Scientist: The target is a mannose-6-phosphate isomerase-like protein of the cupin superfamily: MPASVIDRRDGRPDGENWTENFEELPGGAGISIILESTSEAGAGPRLHRHPYAETFVIRRGSAVFTIGADKVAARAGQVLVVPAGTPHKFTTGPDGYEAVHIHAGPRFVTEWLE

The starting binder is an antibody Fv: VH: EVQLQESGPSLVKPSQTLSLTCSVTGDFRSIYRWSWIRKFPGNKLEYMGYIEYYESIHYHPSLKSRISITRDTSKNQYYLQLNSVTTEDTATYYCASNELDVWGAGTTVTVSS VL: DIVLTQSPATLSVTPGDSVSLSCRASQSIRNKLHWYQQKSHESPRLLIKYANRLVSGIPSRFSGSGSGTDFTLSINSVETEDFGMYFCQQSYIVSKTFGGGTKLEIK

The predicted pose of the binder on its target:
Amino acid sequence: MPASVIDRRDGRPDGENWTENFEELPGGAGISIILESTSEAGAGPRLHRHPYAETFVIRRGSAVFTIGADKVAARAGQVLVVPAGTPHKFTTGPDGYEAVHIHAGPRFVTEWLE
Amino acid sequence: EVQLQESGPSLVKPSQTLSLTCSVTGDFRSIYRWSWIRKFPGNKLEYMGYIEYYESIHYHPSLKSRISITRDTSKNQYYLQLNSVTTEDTATYYCASNELDVWGAGTTVTVSS
Amino acid sequence: DIVLTQSPATLSVTPGDSVSLSCRASQSIRNKLHWYQQKSHESPRLLIKYANRLVSGIPSRFSGSGSGTDFTLSINSVETEDFGMYFCQQSYIVSKTFGGGTKLEIK
């Protein structure tokens, strides 16, 4: 079976703030992916958790993560892993945030806590 | 290309809950954020908040105790719920996509006894 | 919160005049300032994003300038279709705010 090539929905996004989501990836990939970019300070999700781990590959900018009881400052060049079942949220810094979010499941499953 | 249309009641009594629907048609695959904005009498605009597809919701701080923005992915609809309304919530309500680049036509809601 | 102050509140002009509308932010918002037009009985229409980027389909007589705290929308040779309300809006932080608006009206 040949490899799958999956194009972005609209090719290259035309702004500073966008999100692109990939789930139910072919070939049994077993992950779901969010490509995220924002130039907004203070952006980010409410407190939540997943039944699987979530990995954040931070490409630009910074964010402060709340992970369980801890606060973790994360910035470009870092990889952050949030274990399965762990409540978390983040807040983007003044220079924005660009990251790849990798969910260790074939589709997004989210329990909102706030 | 993408069209947004607000719907809901035009008259709501004080203390009740205002519920509005934003229906999306056309090429909606590029939409990642759905926002609600309202325009008061006197031409004052207020950003109410947004919902993004999977992980992010934001509400205006002054509305945080009363507002809920939700989505039904099977219907390409998203919803505004505003509890405990007063006459000061009388406004034209708009939904808008992404960076507020496409707006619905708006729906006027009057809060009156 | 970030307050956007627009001036003047009303600007009365004759078609063909060139005008400038001001938007001042209470703190630096870098280039995260956007301009909208709203005519009577219509929804807002995005004209300029990120201070100076003209939106596709908007006439070239519209232009934007500024950064930090002081921003300007310019209309070169106002046309009759341009009369209406103009709003600025910041996206520097997630809690977006709008200016109070400038009404452009026929003299």

Where do they meet?

Colleague: Mainly at two target loops, one around E16 and N17, the other from S39 to G44. Numbering runs sequentially along each chain, without an antibody scheme. All structures and binding effects here are model predictions, so experiments might show something different.

Scientist: In round one, VL Y50 in CDR-L2 rests against target E16 and hydrogen-bonds to N17. Would you expect VL Y50->L to loosen the binder's hold?

Colleague: Yes, the predicted hold is much looser, and no reliable pose emerges. Leucine has neither the ring nor the hydroxyl, so either loss could matter. The starting sequence remains the working design.

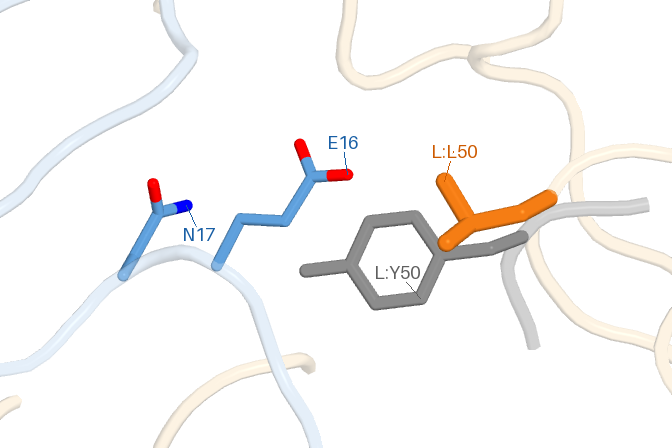
VL Y50->L near target E16 and N17, with the old side chain gray, the new one orange and target residues blue. Only one of the repeated predictions is pictured each time, with dashes for its possible hydrogen bonds; the text counts only contacts that most of the models share.

Scientist: Any binding benefit from VL Y50->K, replacing that same tyrosine beside target E16 and N17?

Colleague: None. It's a large predicted liability, and the binder's placement is uncertain. A positive charge near acidic E16 sounds attractive, but apparently cannot replace what tyrosine provides.

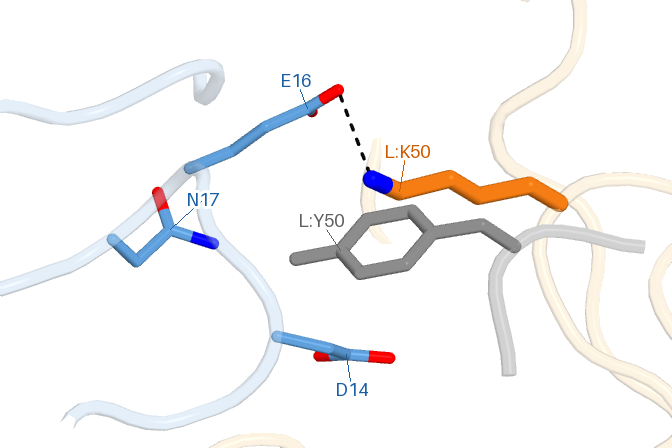
VL Y50->K beside target D14, E16 and N17.

Scientist: VH Y32 in CDR-H1 lies against target N17 and W18 and hydrogen-bonds to the N17 backbone. Before I put VH Y32->L on the order sheet, does it hurt binding?

Colleague: Yes, predicted binding suffers. There is no dependable pose to inspect, but leucine presumably gives up both the hydrogen bond and the flat packing surface.

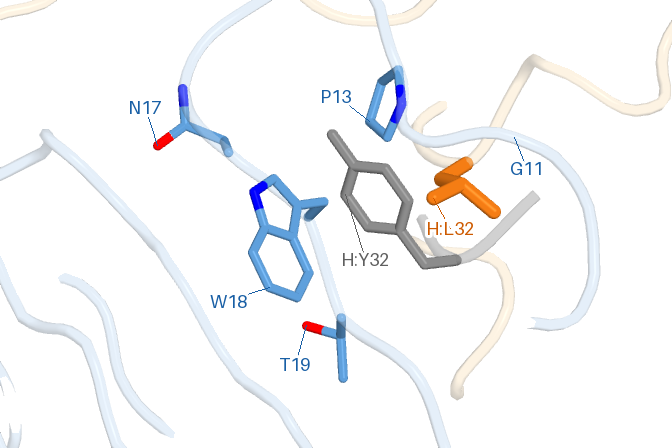
VH Y32->L with target N17, W18 and T19.

Scientist: VH S56 in CDR-H2 hydrogen-bonds to the target's G44 backbone, while VL K32 in CDR-L1 forms a salt bridge with target E16 and touches S39. How would you characterise the impact of VH S56->D with VL K32->E on the bound state?

Colleague: It is predicted to be strongly destabilised, with no trustworthy geometry. Reversing the charge beside E16 could turn attraction into repulsion, though the aspartate may also contribute.

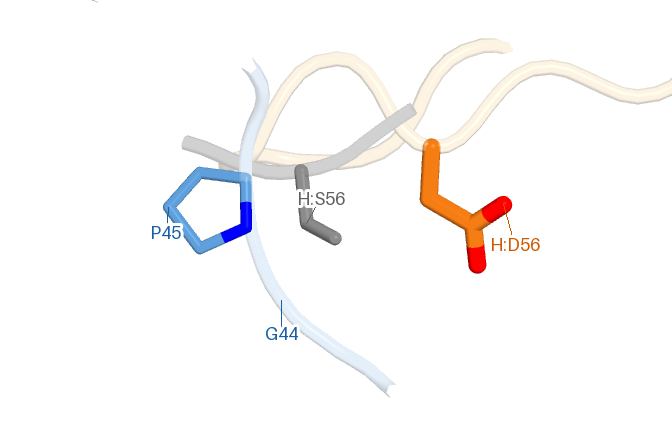
VH S56->D beside target G44 and P45.

Scientist: VH Y54 in CDR-H2 sits against target N21 and F108. After VH Y54->H, does the binder bind more or less avidly?

Colleague: More avidly, the prediction suggests, so H54 enters the working design. It contacts target I34, while neighbouring VH Y53 gains a hydrogen bond to target E23 and settles against F108. VH S56 loses its bond to target G44. The smaller ring may let the loop seat Y53 better.

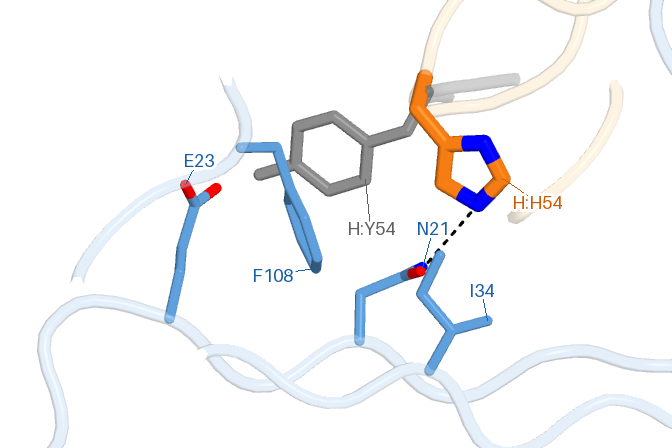
VH Y54->H among target N21, E23, I34 and F108.

Scientist: In this working design, VL Y50 touches target E16 and hydrogen-bonds to its backbone and to N17. Consider VL Y50->F. Does it raise, lower, or preserve binding?

Colleague: It lowers predicted binding sharply. Phenylalanine lies against target G15 and E16 but makes neither hydrogen bond. VH H54 also leaves target I34, and VL R30 loses its bond to the target's P94 backbone. Since the ring survives, the hydroxyl looks important, which also fits the leucine and lysine results.

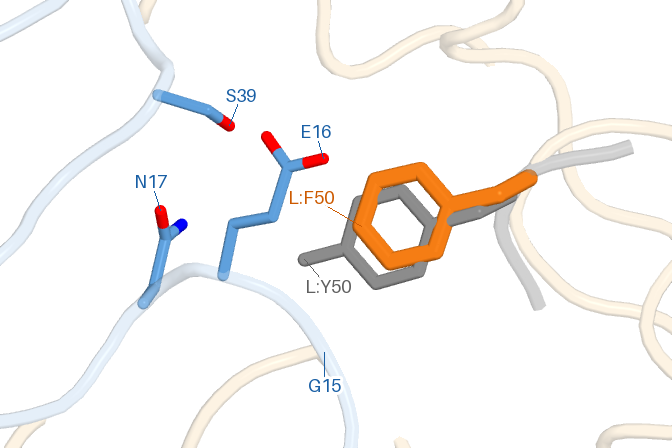
VL Y50->F with target G15, E16, N17 and S39.

Scientist: VH R33 in CDR-H1 forms a salt bridge with target E40. VH E99 in CDR-H3 touches target G15 and N17, hydrogen-bonding to the latter's backbone and side chain. Would you expect VH R33->K with VH E99->M to loosen the hold?

Colleague: Yes, the modelled hold loosens greatly. Lysine keeps the salt bridge, while methionine touches N17 without hydrogen bonds. VL Y50 trades its target E16 contacts for a bond to D14. Losing glutamate's hydrogen bonds is a plausible cause, but this round cannot separate the changes.

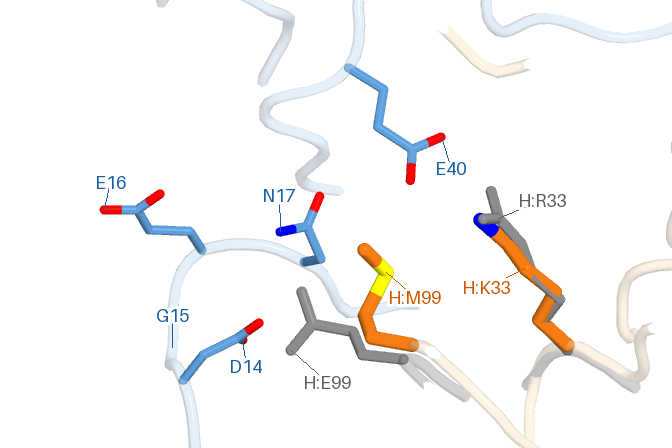
VH E99->M and VH R33->K with target G15, E16, N17 and E40.

Scientist: VH S30 in CDR-H1 now only grazes target D10. Any binding benefit from VH S30->Y?

Colleague: No predicted benefit, no real harm, so serine stays. Tyrosine leans on target R9 while VH R29 stops doing so, perhaps just exchanging one contact for another.

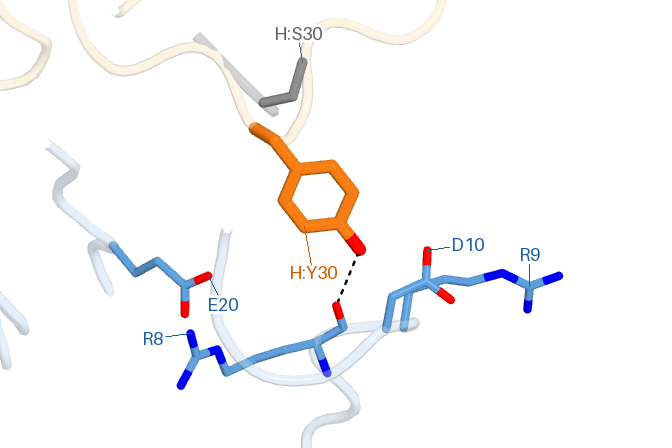
VH S30->Y near target R8, R9, D10 and E20.

Scientist: VL R53 in CDR-L2 makes a salt bridge with target E16. Before I order VL R53->N, does it hurt binding?

Colleague: Yes, binding is expected to suffer. Asparagine finds no lasting contact with the target. It is shorter and uncharged, so the missing salt bridge probably explains the loss.

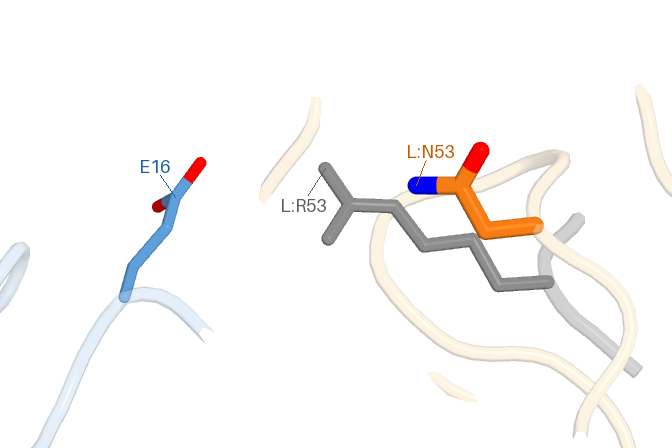
VL R53->N beside target E16.

Scientist: VH R29 in CDR-H1 lies against target R9, despite their like charges, and bonds to it through its own backbone. VL Y92 in CDR-L3 shares a backbone hydrogen bond with target A41. What do VH R29->K and VL Y92->E together do to the bound state?

Colleague: The computed bound state is destabilised. K29 has no stable contact, and E92 only brushes target E40 and A41. VL V94 loses its backbone bond to A41 too, although VH H54 gains contact with target F108. An added acid near E40 might push CDR-L3 away, but either change could be responsible.

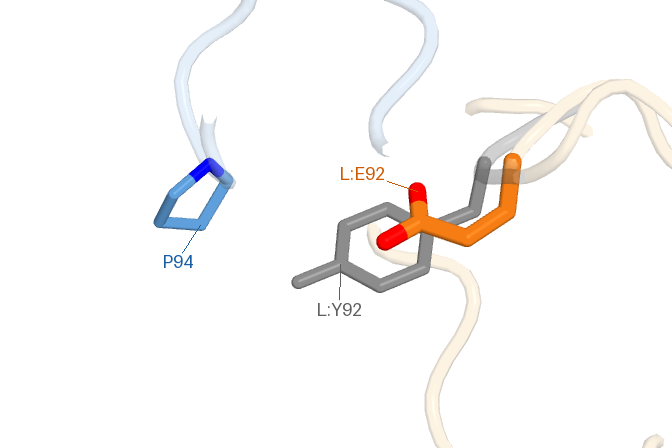
VL Y92->E near target P94.

Scientist: Next to VL Y92 and its bond to target A41, VL I93 skims target E40 and A41. After VL Y92->W with VL I93->V, is binding more or less avid?

Colleague: Less avid, by the prediction. W92 keeps the backbone bond, V93 still grazes A41, and framework residue VL K49 gains a bond to the target's D14 backbone. These contacts don't explain the decline.

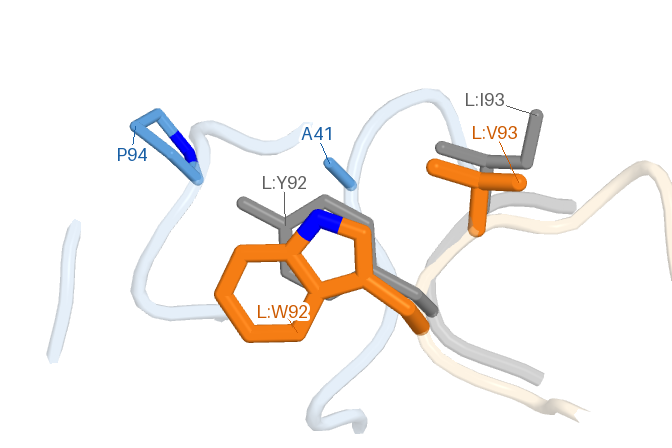
VL Y92->W and VL I93->V with target A41 and P94.

Scientist: Consider VH R29->K alone, replacing the arginine that lies against target R9. Does it raise, lower, or preserve binding?

Colleague: It roughly preserves predicted binding, and the working design keeps arginine. Lysine only brushes target R8, so the R9 contacts seem dispensable. That points to VL Y92->E as the likelier liability in the earlier pair.

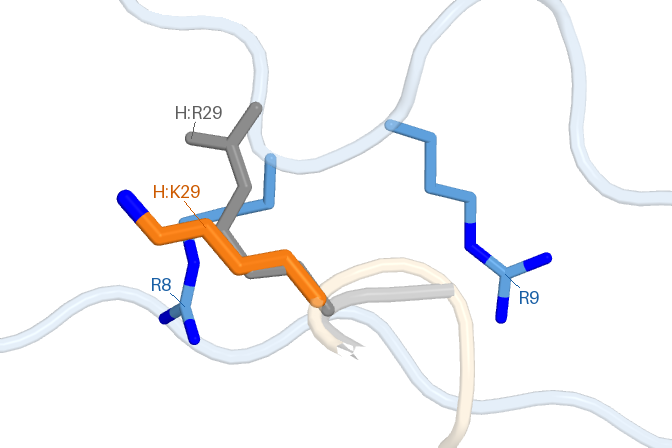
VH R29->K beside target R8 and R9.

Scientist: VH Y32 and VH E99 both touch and hydrogen-bond to target N17. Would you expect VH Y32->L with VH E99->R to loosen the hold?

Colleague: Yes, it is predicted to loosen greatly, with no credible pose. The leucine alone does less damage, suggesting that arginine adds to it. Arginine is bulkier than glutamate and cannot accept the same hydrogen bonds.

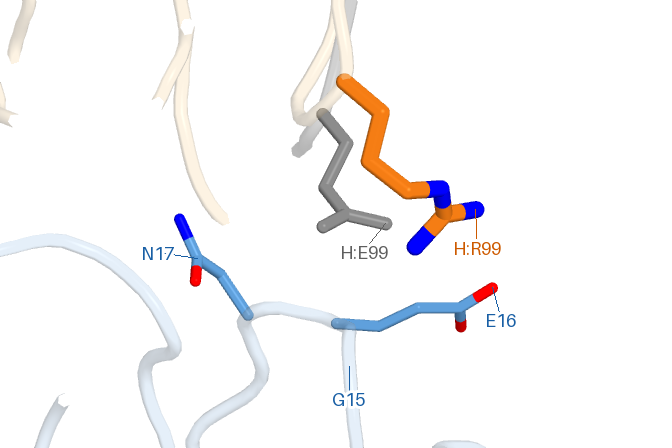
VH E99->R near target G15, E16 and N17.

Scientist: VL V94 in CDR-L3 shares a backbone bond with target A41 and nestles against G42 and A43. Any binding benefit from VL V94->A together with VH E99->G, which replaces that partner of target N17?

Colleague: None. The pair is a large predicted liability. G99 makes no persistent contact, while A94 keeps A41 and A43 but loses G42. VH Y53 lets go of target E23 and F108, VL R30 loses its bond to target P94, and VH E52 comes close to the similarly charged target E36. Trimming both side chains may shift the whole binder, though their shares are unclear.

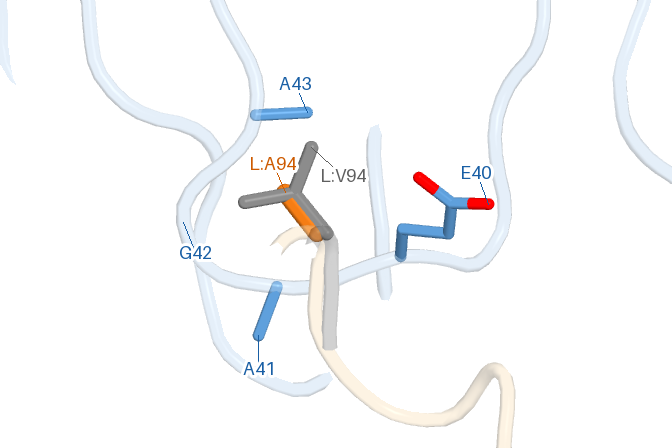
VL V94->A with target E40, A41, G42 and A43.

Scientist: Before VL V94->G goes on the order sheet, does removing that side chain from target G42 and A43 hurt binding?

Colleague: Yes, predicted binding suffers badly, and the pose is unresolved. Glycine removes the packing surface and adds flexibility, which may also undermine the backbone bond to target A41.

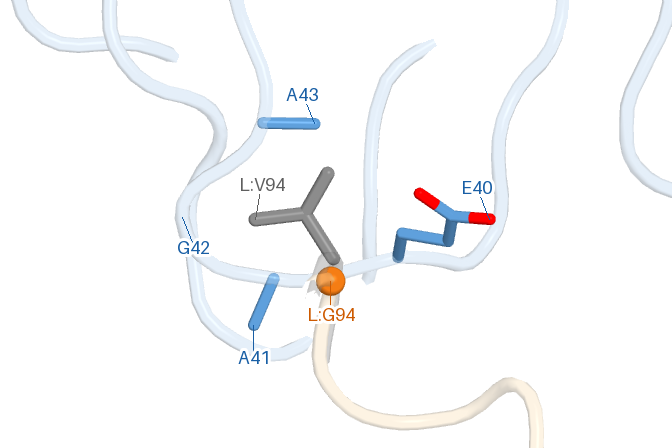
VL V94->G with target E40, A41, G42 and A43.

Scientist: VH E52 in CDR-H2 has no consistent target contact, and VL Y92 has its backbone bond to target A41. How would you characterise the impact of VH E52->K with VL Y92->K on the bound state?

Colleague: It is predicted to be strongly stabilised, and both changes join the working design. K52 forms a salt bridge with target E36. K92 keeps the A41 bond and gains one to the target's P94 backbone, which VL R30 gives up. Added positive charge probably suits this acidic surface, but neither lysine can take the credit alone.

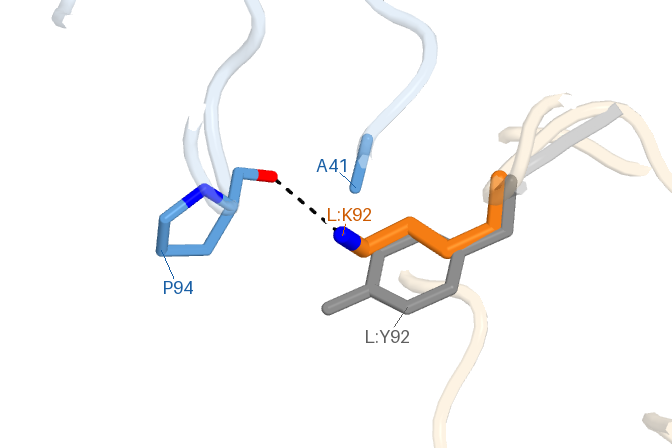
VL Y92->K near target A41 and P94.

Scientist: Which design comes out best overall?

Colleague: The one carrying VH E52->K, VH Y54->H and VL Y92->K. Its interface is confidently modelled, and it is predicted to bind far better than the start: VH: EVQLQESGPSLVKPSQTLSLTCSVTGDFRSIYRWSWIRKFPGNKLEYMGYIKYHESIHYHPSLKSRISITRDTSKNQYYLQLNSVTTEDTATYYCASNELDVWGAGTTVTVSS VL: DIVLTQSPATLSVTPGDSVSLSCRASQSIRNKLHWYQQKSHESPRLLIKYANRLVSGIPSRFSGSGSGTDFTLSINSVETEDFGMYFCQQSKIVSKTFGGGTKLEIK

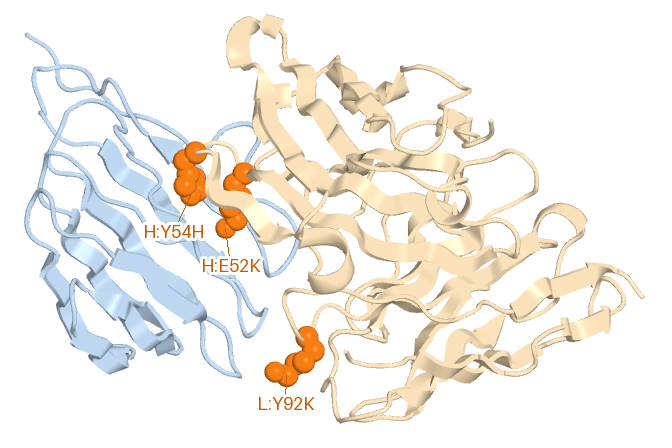
The whole final complex, with the target pale blue, the binder pale orange and side chains that differ from the start as orange spheres.

Scientist: So what does this target want from a binder?

Colleague: The predictions favour specific hydrogen bonds around target E16 and N17, supplied by tyrosines at VL 50 and VH 32 and probably glutamate at VH 99, though that position only changes in pairs. They favour valine at VL 94 against target G42 and A43, with the CDR-L3 backbone bonded to A41. Histidine at VH 54 suits target I34, alongside VH Y53 on target F108.

They also favour positive side chains facing the target's acids. VL K32 and R53 meet target E16, VH R33 and VL K96 meet target E40, and VH K52, introduced together with VL K92, meets target E36. VH 29 and 30 look more tolerant. The predictions argue against adding acids near those acidic patches, stripping the side chain from VL 94, or giving up the hydrogen bonds to target N17, even in exchange for a positive charge.